Scientist: The target is an AP2-like integrase N-terminal domain-containing protein from Cellulomonas.

Target sequence: MSPKPLARQRADGGVTYQVKWRLGGTRAGAWASESFTSERAAQRFCLDVEDAGMQWPDGWVKGQGYVQAVEPAAPVTTYADVAA

Starting minibinder: SLIEVIFSNSDSIKEWFGYYLDAAEGEKEEYAEEIMEMLRDLVEQIKAQKKISPLSKKTIREIKNFVRFVKRQAKKTDHEKELSKLANEIEKLL

Modelled complex:
Amino acid sequence: MSPKPLARQRADGGVTYQVKWRLGGTRAGAWASESFTSERAAQRFCLDVEDAGMQWPDGWVKGQGYVQAVEPAAPVTTYADVAA
Amino acid sequence: SLIEVIFSNSDSIKEWFGYYLDAAEGEKEEYAEEIMEMLRDLVEQIKAQKKISPLSKKTIREIKNFVRFVKRQAKKTDHEKELSKLANEIEKLL
């Protein structure tokens, strides 16, 4: 089953878009989830999860989005492209 | 391992109670239903783990703490009876 963003209304009036799935895509997997303030970001993440075989996409840190590896020889200039 | 899945899923349930509390009133029933589904899965996962090997003392302690957490959160919901029943089912497996 492909994950889909689910729009959820908060008590404070805001809207979040939640993606919830089973790791590996089966009932044997742990529940995984991510939350977004942008529907488009949530939709893209769903595609990334699907492309990853229903695992966390490579380089994604829950709550932060895609992060760059720290290079040993020089500082890595990162722009945090955090899903929000 | 199935133990790691059990603990990961208990953490997910804790996160979902947070979402329940922050949710608009019209959303709370769906969150409660999802929490109950995750608790039912956890019951089955603990049963499956016991078929593989006995639960360690540390694991039993951690799951008891989680059961206590669920019972506390259930009091903040319109589903206290159902949620407490599931928490008791988990506790009976220990």

Colleague: All structures and binding effects here come from computational prediction, not laboratory measurement.

Scientist: N9, in the binder's first helix, hydrogen-bonds to the backbone of target W31. Suppose someone swaps in N9S. Is that a predicted upgrade for binding?

Colleague: No, a large downgrade. S9 keeps no stable contact with the target, probably because serine is too short to reach that backbone. The starting design remains our template.

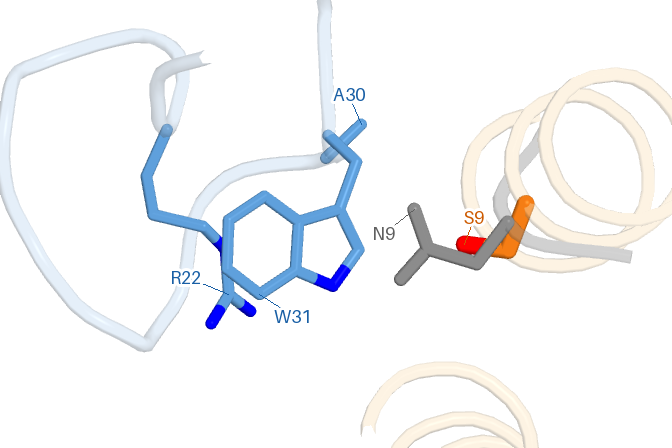
N9S near target R22, A30 and W31, with the old side chain gray, the new one orange and target residues blue. The close-ups each come from a single predicted structure, whose polar contacts are dashed; some don't hold up in repeat predictions, and the text doesn't count them.

Scientist: Binder E34, in the second helix, forms salt bridges with target R8 and K20. Assume E34D is introduced. Is binding predicted to drop?

Colleague: Yes, sharply. D34 keeps both bridges, but binder E27 loses its hydrogen bond to the backbone of target Q9. The shorter acid may pull the helix out of position.

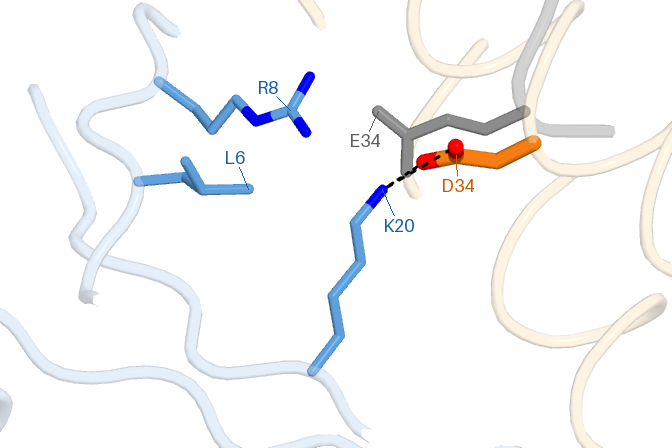
E34D beside target L6, R8 and K20.

Scientist: Binder Y19, in the first helix, grazes target Q18 and S35, while E37, in the second, rests on target W31. Would Y19T with E37V be expected to mature affinity?

Colleague: No, predicted affinity erodes badly, and the mutant has no reliable docked position. Both new residues are shorter and beta-branched, which helices tend to dislike, but their effects can't be separated.

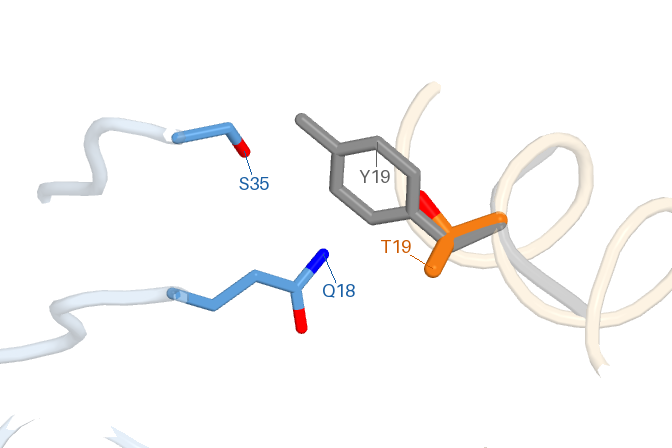
Y19T overlaid on the template's pose, near target Q18 and S35.

Scientist: W16, in the binder's first helix, lies against target K20 and S33. How does W16F compare with the template in predicted affinity?

Colleague: It falls far short. F16 touches the same two residues, so the contacts alone don't explain it. Perhaps the smaller ring covers these strands less fully.

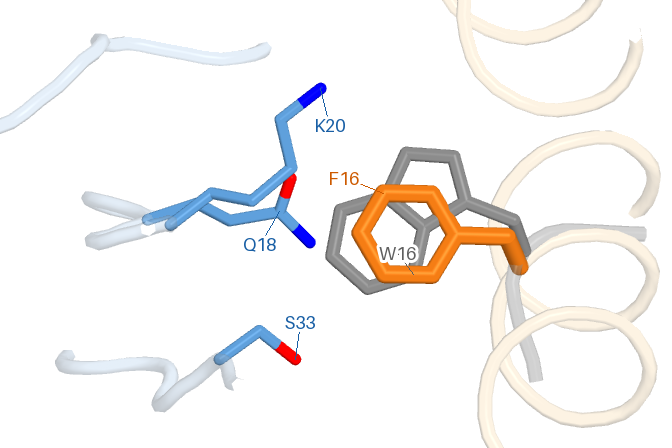
W16F with target Q18, K20 and S33.

Scientist: E15, in the binder's first helix, pairs with target K62. A24, in the following loop, nestles against target Q9 and shares a backbone hydrogen bond with it. Are E15D and A24G together a predicted upgrade?

Colleague: No, a major downgrade. The salt bridge and backbone bond survive, but the packing on Q9 goes, as does binder N9's bond to target W31. New links from binder Y19 to target S33 and binder D22 to target R10 don't compensate. Glycine may loosen the loop, though either substitution could be responsible.

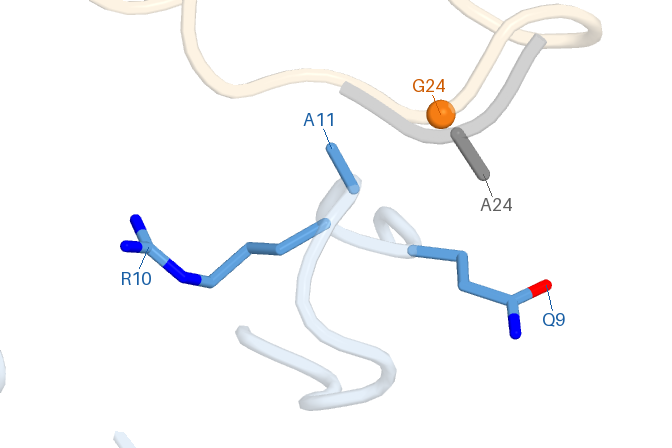
A24G beside target Q9, R10 and A11.

Scientist: A23, in that binder loop, only brushes target Q9, R10 and A11. With A23W, is binding predicted to drop?

Colleague: Yes, steeply, and the complex can no longer be placed with confidence. Tryptophan may be too bulky where the two backbones run so close.

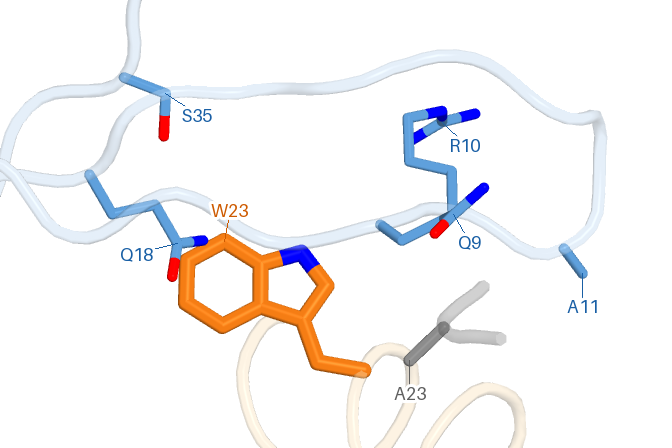
A23W overlaid on the template's pose, near target Q9, R10, A11, Q18 and S35.

Scientist: Binder Y31, in the second helix, contacts target R8 and Q18 and hydrogen-bonds to the latter. Would Y31S, together with W16D at the position covering target K20 and S33, be expected to mature affinity?

Colleague: No, predicted affinity erodes severely. D16 forms a salt bridge with K20, but S31 hardly reaches R8, and binder E27 stops packing there. Binder D22 and M38 pick up target R10 and K20, respectively. The added contacts apparently can't replace two aromatic rings.

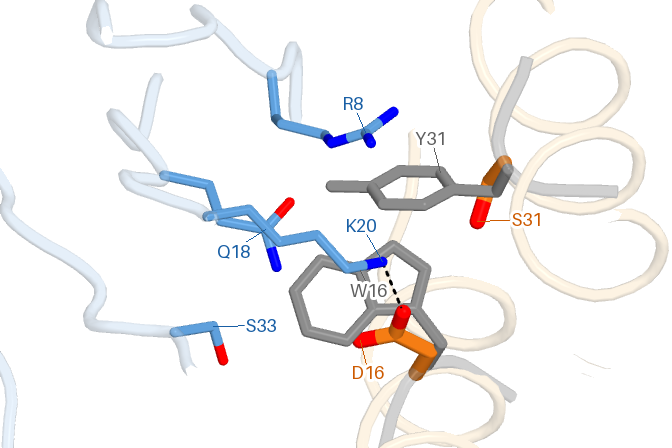
W16D and Y31S with target R8, Q18, K20 and S33.

Scientist: S8, in the binder's first helix, skims target A30 and W31. How does S8Q compare in predicted affinity?

Colleague: It outperforms the template. Q8 settles against A30, probably because its longer side chain reaches that target loop more fully. This mutant becomes the template.

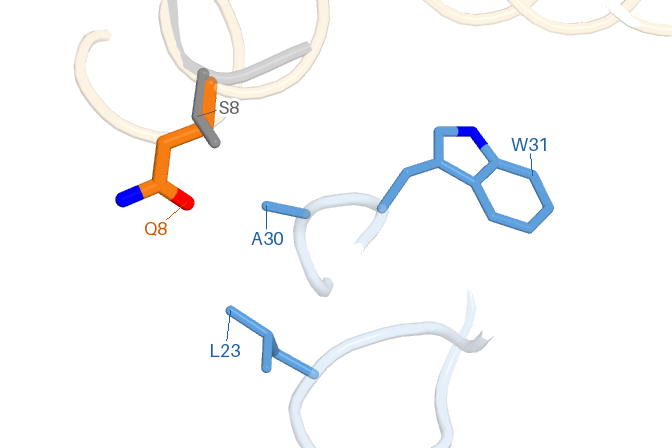
S8Q near target L23, A30 and W31.

Scientist: Binder Y19 now packs against target Q18 and hydrogen-bonds to S35, while binder A23 lightly touches target Q9, R10 and A11. Suppose we swap in Y19F and A23S. Is that a predicted upgrade?

Colleague: Yes, an upgrade. F19 keeps Q18 without the hydrogen bond, S23 stays in light contact, and binder E37 regains packing on target W31. The tyrosine hydroxyl seems dispensable, but neither substitution can be credited alone. Both join Q8 in the template.

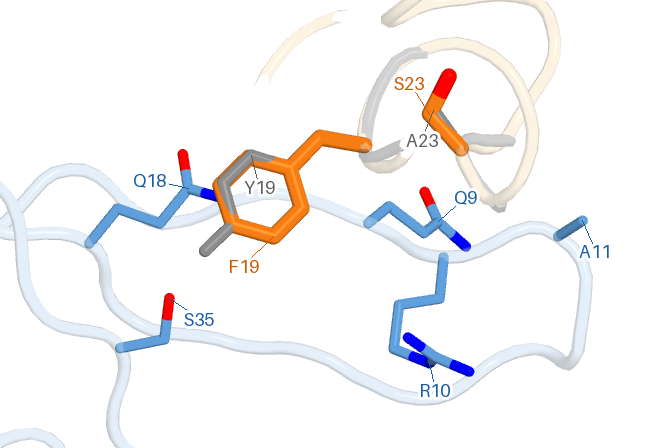
Y19F and A23S with target Q9, R10, A11, Q18 and S35.

Scientist: In this template, binder N9 touches target A30 as well as bonding to the W31 backbone. Assume N9T is introduced. Is binding predicted to drop?

Colleague: Yes, it drops. T9 loses the bond and only grazes A30. Binder E30 gains a salt bridge with target R8, while E37 leaves target W31. Like serine, threonine seems unable to stand in for the amide.

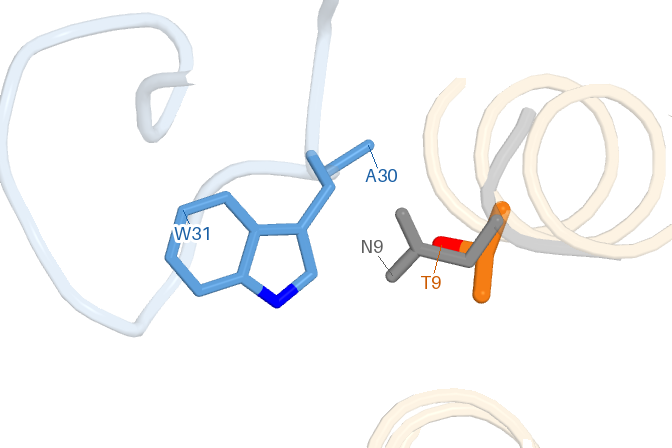
N9T beside target A30 and W31.

Scientist: Binder Q8 rests on target A30, and binder Y31 on target R8 and Q18, with a hydrogen bond to Q18. Would Q8M with Y31W be expected to mature affinity?

Colleague: No, predicted affinity erodes greatly. Both keep their packing partners, but the bond to Q18 disappears. Binder E15 and E30 gain target S33 and R8, respectively, and E37's packing goes. The missing hydroxyl may matter, though methionine could contribute too.

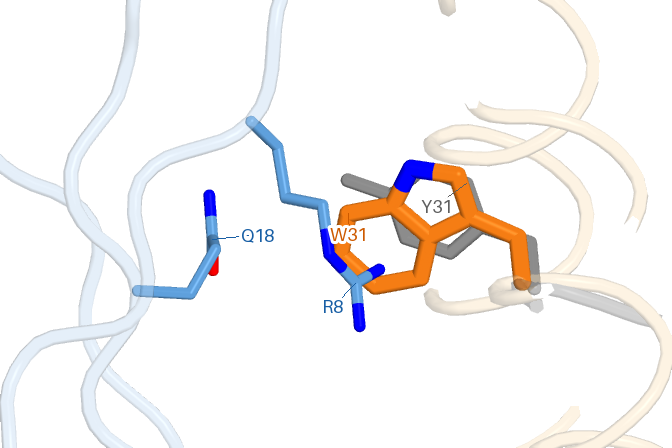
Y31W with target R8 and Q18.

Scientist: Binder W16 covers target K20 and S33, whereas R68, in the binder's third helix, has no lasting target contact. How does W16Y with R68N compare in predicted affinity?

Colleague: It falls well short of the template. Y16 retains only K20, and N68 stays clear of the target. Binder E15 bonds to S33 instead, and E37 loses its packing. Position 16 is the likelier cause, since it lies in the interface.

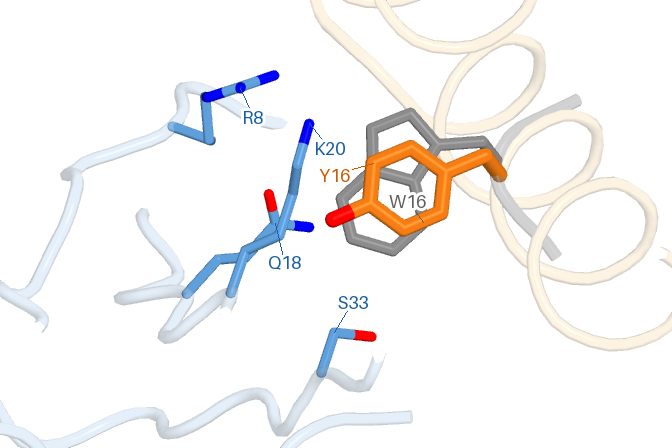
W16Y near target R8, Q18, K20 and S33.

Scientist: Suppose W16Y alone replaces that ring over target K20 and S33. Is it a predicted upgrade?

Colleague: No, a large downgrade, so the loss doesn't require R68N. Y16 again misses S33, while binder E15 bonds to it and E30 pairs with target R8. Taken with phenylalanine, this suggests the site needs tryptophan's broad double ring.

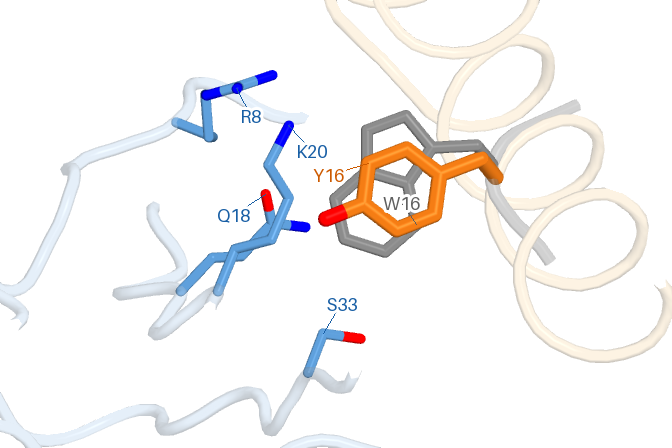
The single W16Y substitution with target R8, Q18, K20 and S33.

Scientist: Binder Q8 and N9 both contact target A30, and N9 bonds to the W31 backbone. Assume Q8G and N9T are introduced together. Is binding predicted to drop?

Colleague: Yes, heavily. G8 makes only faint contact, and T9 leans on target W31 without the bond. Binder V5, E15 and E30 gain target G29, S33 and R8, respectively, while E37's packing goes. This is worse than N9T alone, perhaps because glycine removes packing and weakens the helix.

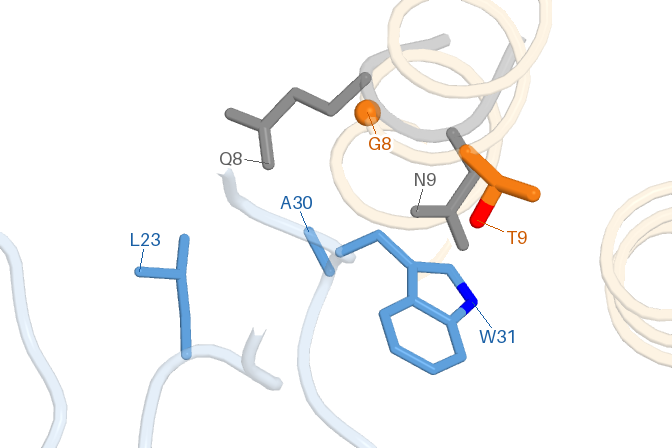
Q8G and N9T near target L23, A30 and W31.

Scientist: S10, in the binder's first helix, makes no consistent target contact. Would S10A be expected to mature affinity?

Colleague: No, predicted affinity erodes. A10 also stays off the target, although binder E15 gains target S33 and E37 loses target W31. The contacts offer no clear explanation.

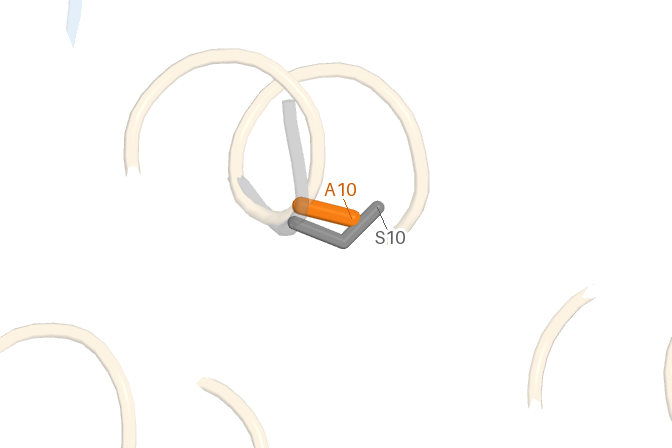
S10A, with no target residue close enough to draw.

Scientist: Binder E34 now forms a salt bridge with just target R8. How does E34W compare in predicted affinity?

Colleague: It falls far below the template. W34 spreads over target L6, R8 and K20 but can't form the bridge. Binder E27 and E30 pair with R8 instead, E15 gains target S33, and E37's packing goes. Given the aspartate result, this basic patch seems to need both glutamate's charge and its length.

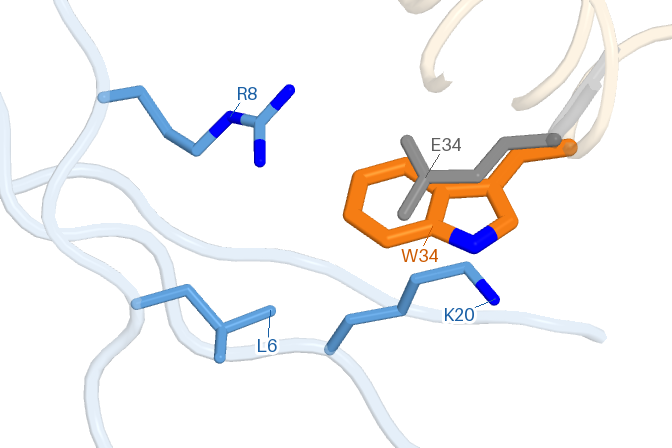
E34W against target L6, R8 and K20.

Scientist: Binder A24 has that packing and backbone bond with target Q9. Suppose someone swaps in A24H. Is that a predicted upgrade?

Colleague: No, more of a wash, so the template keeps alanine. H24 preserves both interactions. Presumably the backbone bond and the base of the side chain do the work, and the ring adds little.

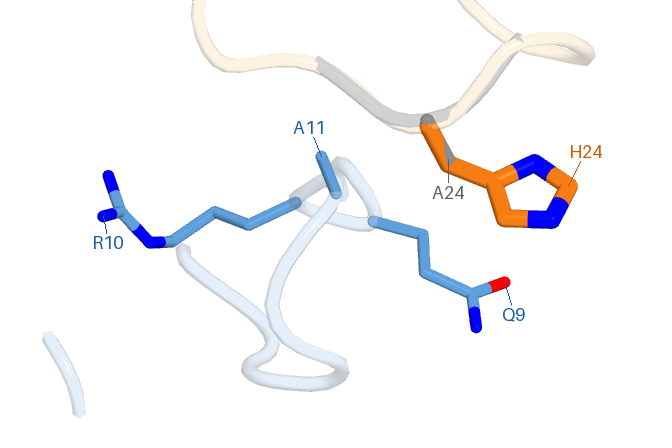
A24H beside target Q9, R10 and A11.

Scientist: E27, in the binder's second helix, lies along target R8 and Q9 and hydrogen-bonds to the Q9 backbone. With E27D, is binding predicted to drop?

Colleague: Yes, it drops. D27 keeps the bond and the R8 contact but no longer packs against Q9. Glutamate's extra methylene probably supplies that fit.

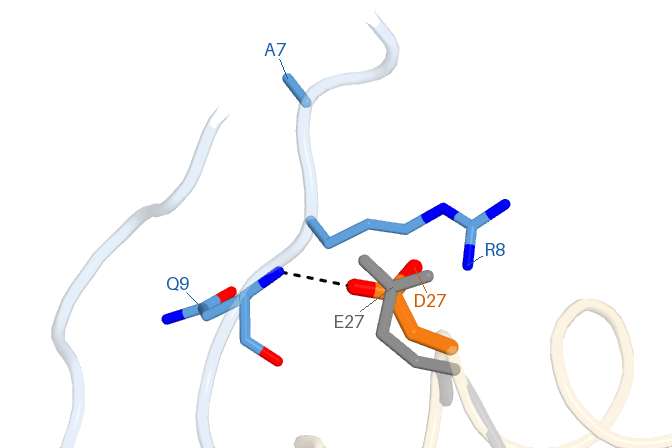
E27D with target A7, R8 and Q9.

Scientist: S12, in the binder's first helix, hydrogen-bonds to the backbone of target W31. Would S12F be expected to mature affinity?

Colleague: Yes, predicted affinity improves. F12 gives up the bond but lies across target K20, W31, A32 and S33, and binder W16 now reaches target Q18 too. Binder E37's packing and D41's hydrogen bond with target W31 are lost. Burying more strand surface likely outweighs those losses, and this mutant becomes the template.

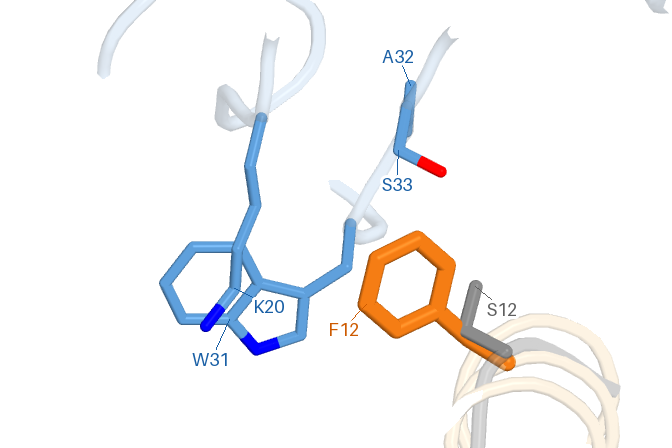
S12F against target K20, W31, A32 and S33.

Scientist: Which design is best overall?

Colleague: The one carrying S8Q, S12F, Y19F and A23S. It is predicted to bind far better than the start, with a confidently modelled interface.

Final sequence: SLIEVIFQNSDFIKEWFGFYLDSAEGEKEEYAEEIMEMLRDLVEQIKAQKKISPLSKKTIREIKNFVRFVKRQAKKTDHEKELSKLANEIEKLL

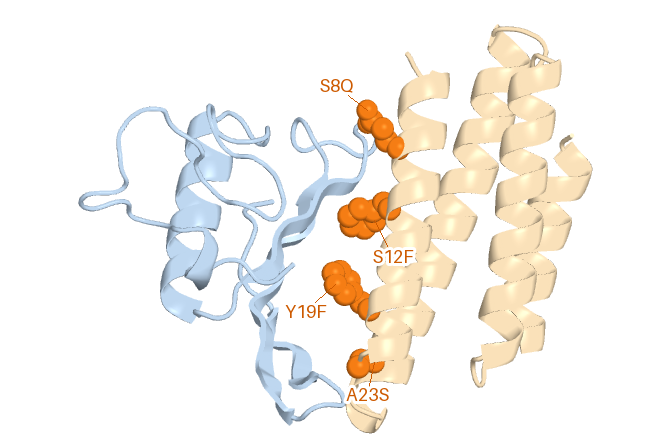
The final complex, with the target pale blue, the binder pale orange and side chains that differ from the start as orange spheres.

Scientist: What does this target want from a binder?

Colleague: The predictions favor aromatic cover over its strands: binder F12 and W16 around target K20 and S33, with F19 and Y31 at target Q18. At 16, even other aromatics are poor replacements. Near target A30 and W31, they favor glutamine at binder position 8 for reach and asparagine at 9 for its backbone hydrogen bond.

They also favor full-length glutamates at binder positions 27 and 34, beside target R8. Binder D22 and A24 bond backbone to backbone with target A11 and Q9, with position 23 best kept small, though 24 tolerates histidine. The final model also pairs binder E15 with target K62 and D41 with target R22 and R27, but neither position is tested alone.

The predictions argue against shortening those glutamates, shrinking W16, replacing N9 with serine or threonine, putting tryptophan at 23 or 34, or assuming that a residue without target contact, such as S10, is free to change.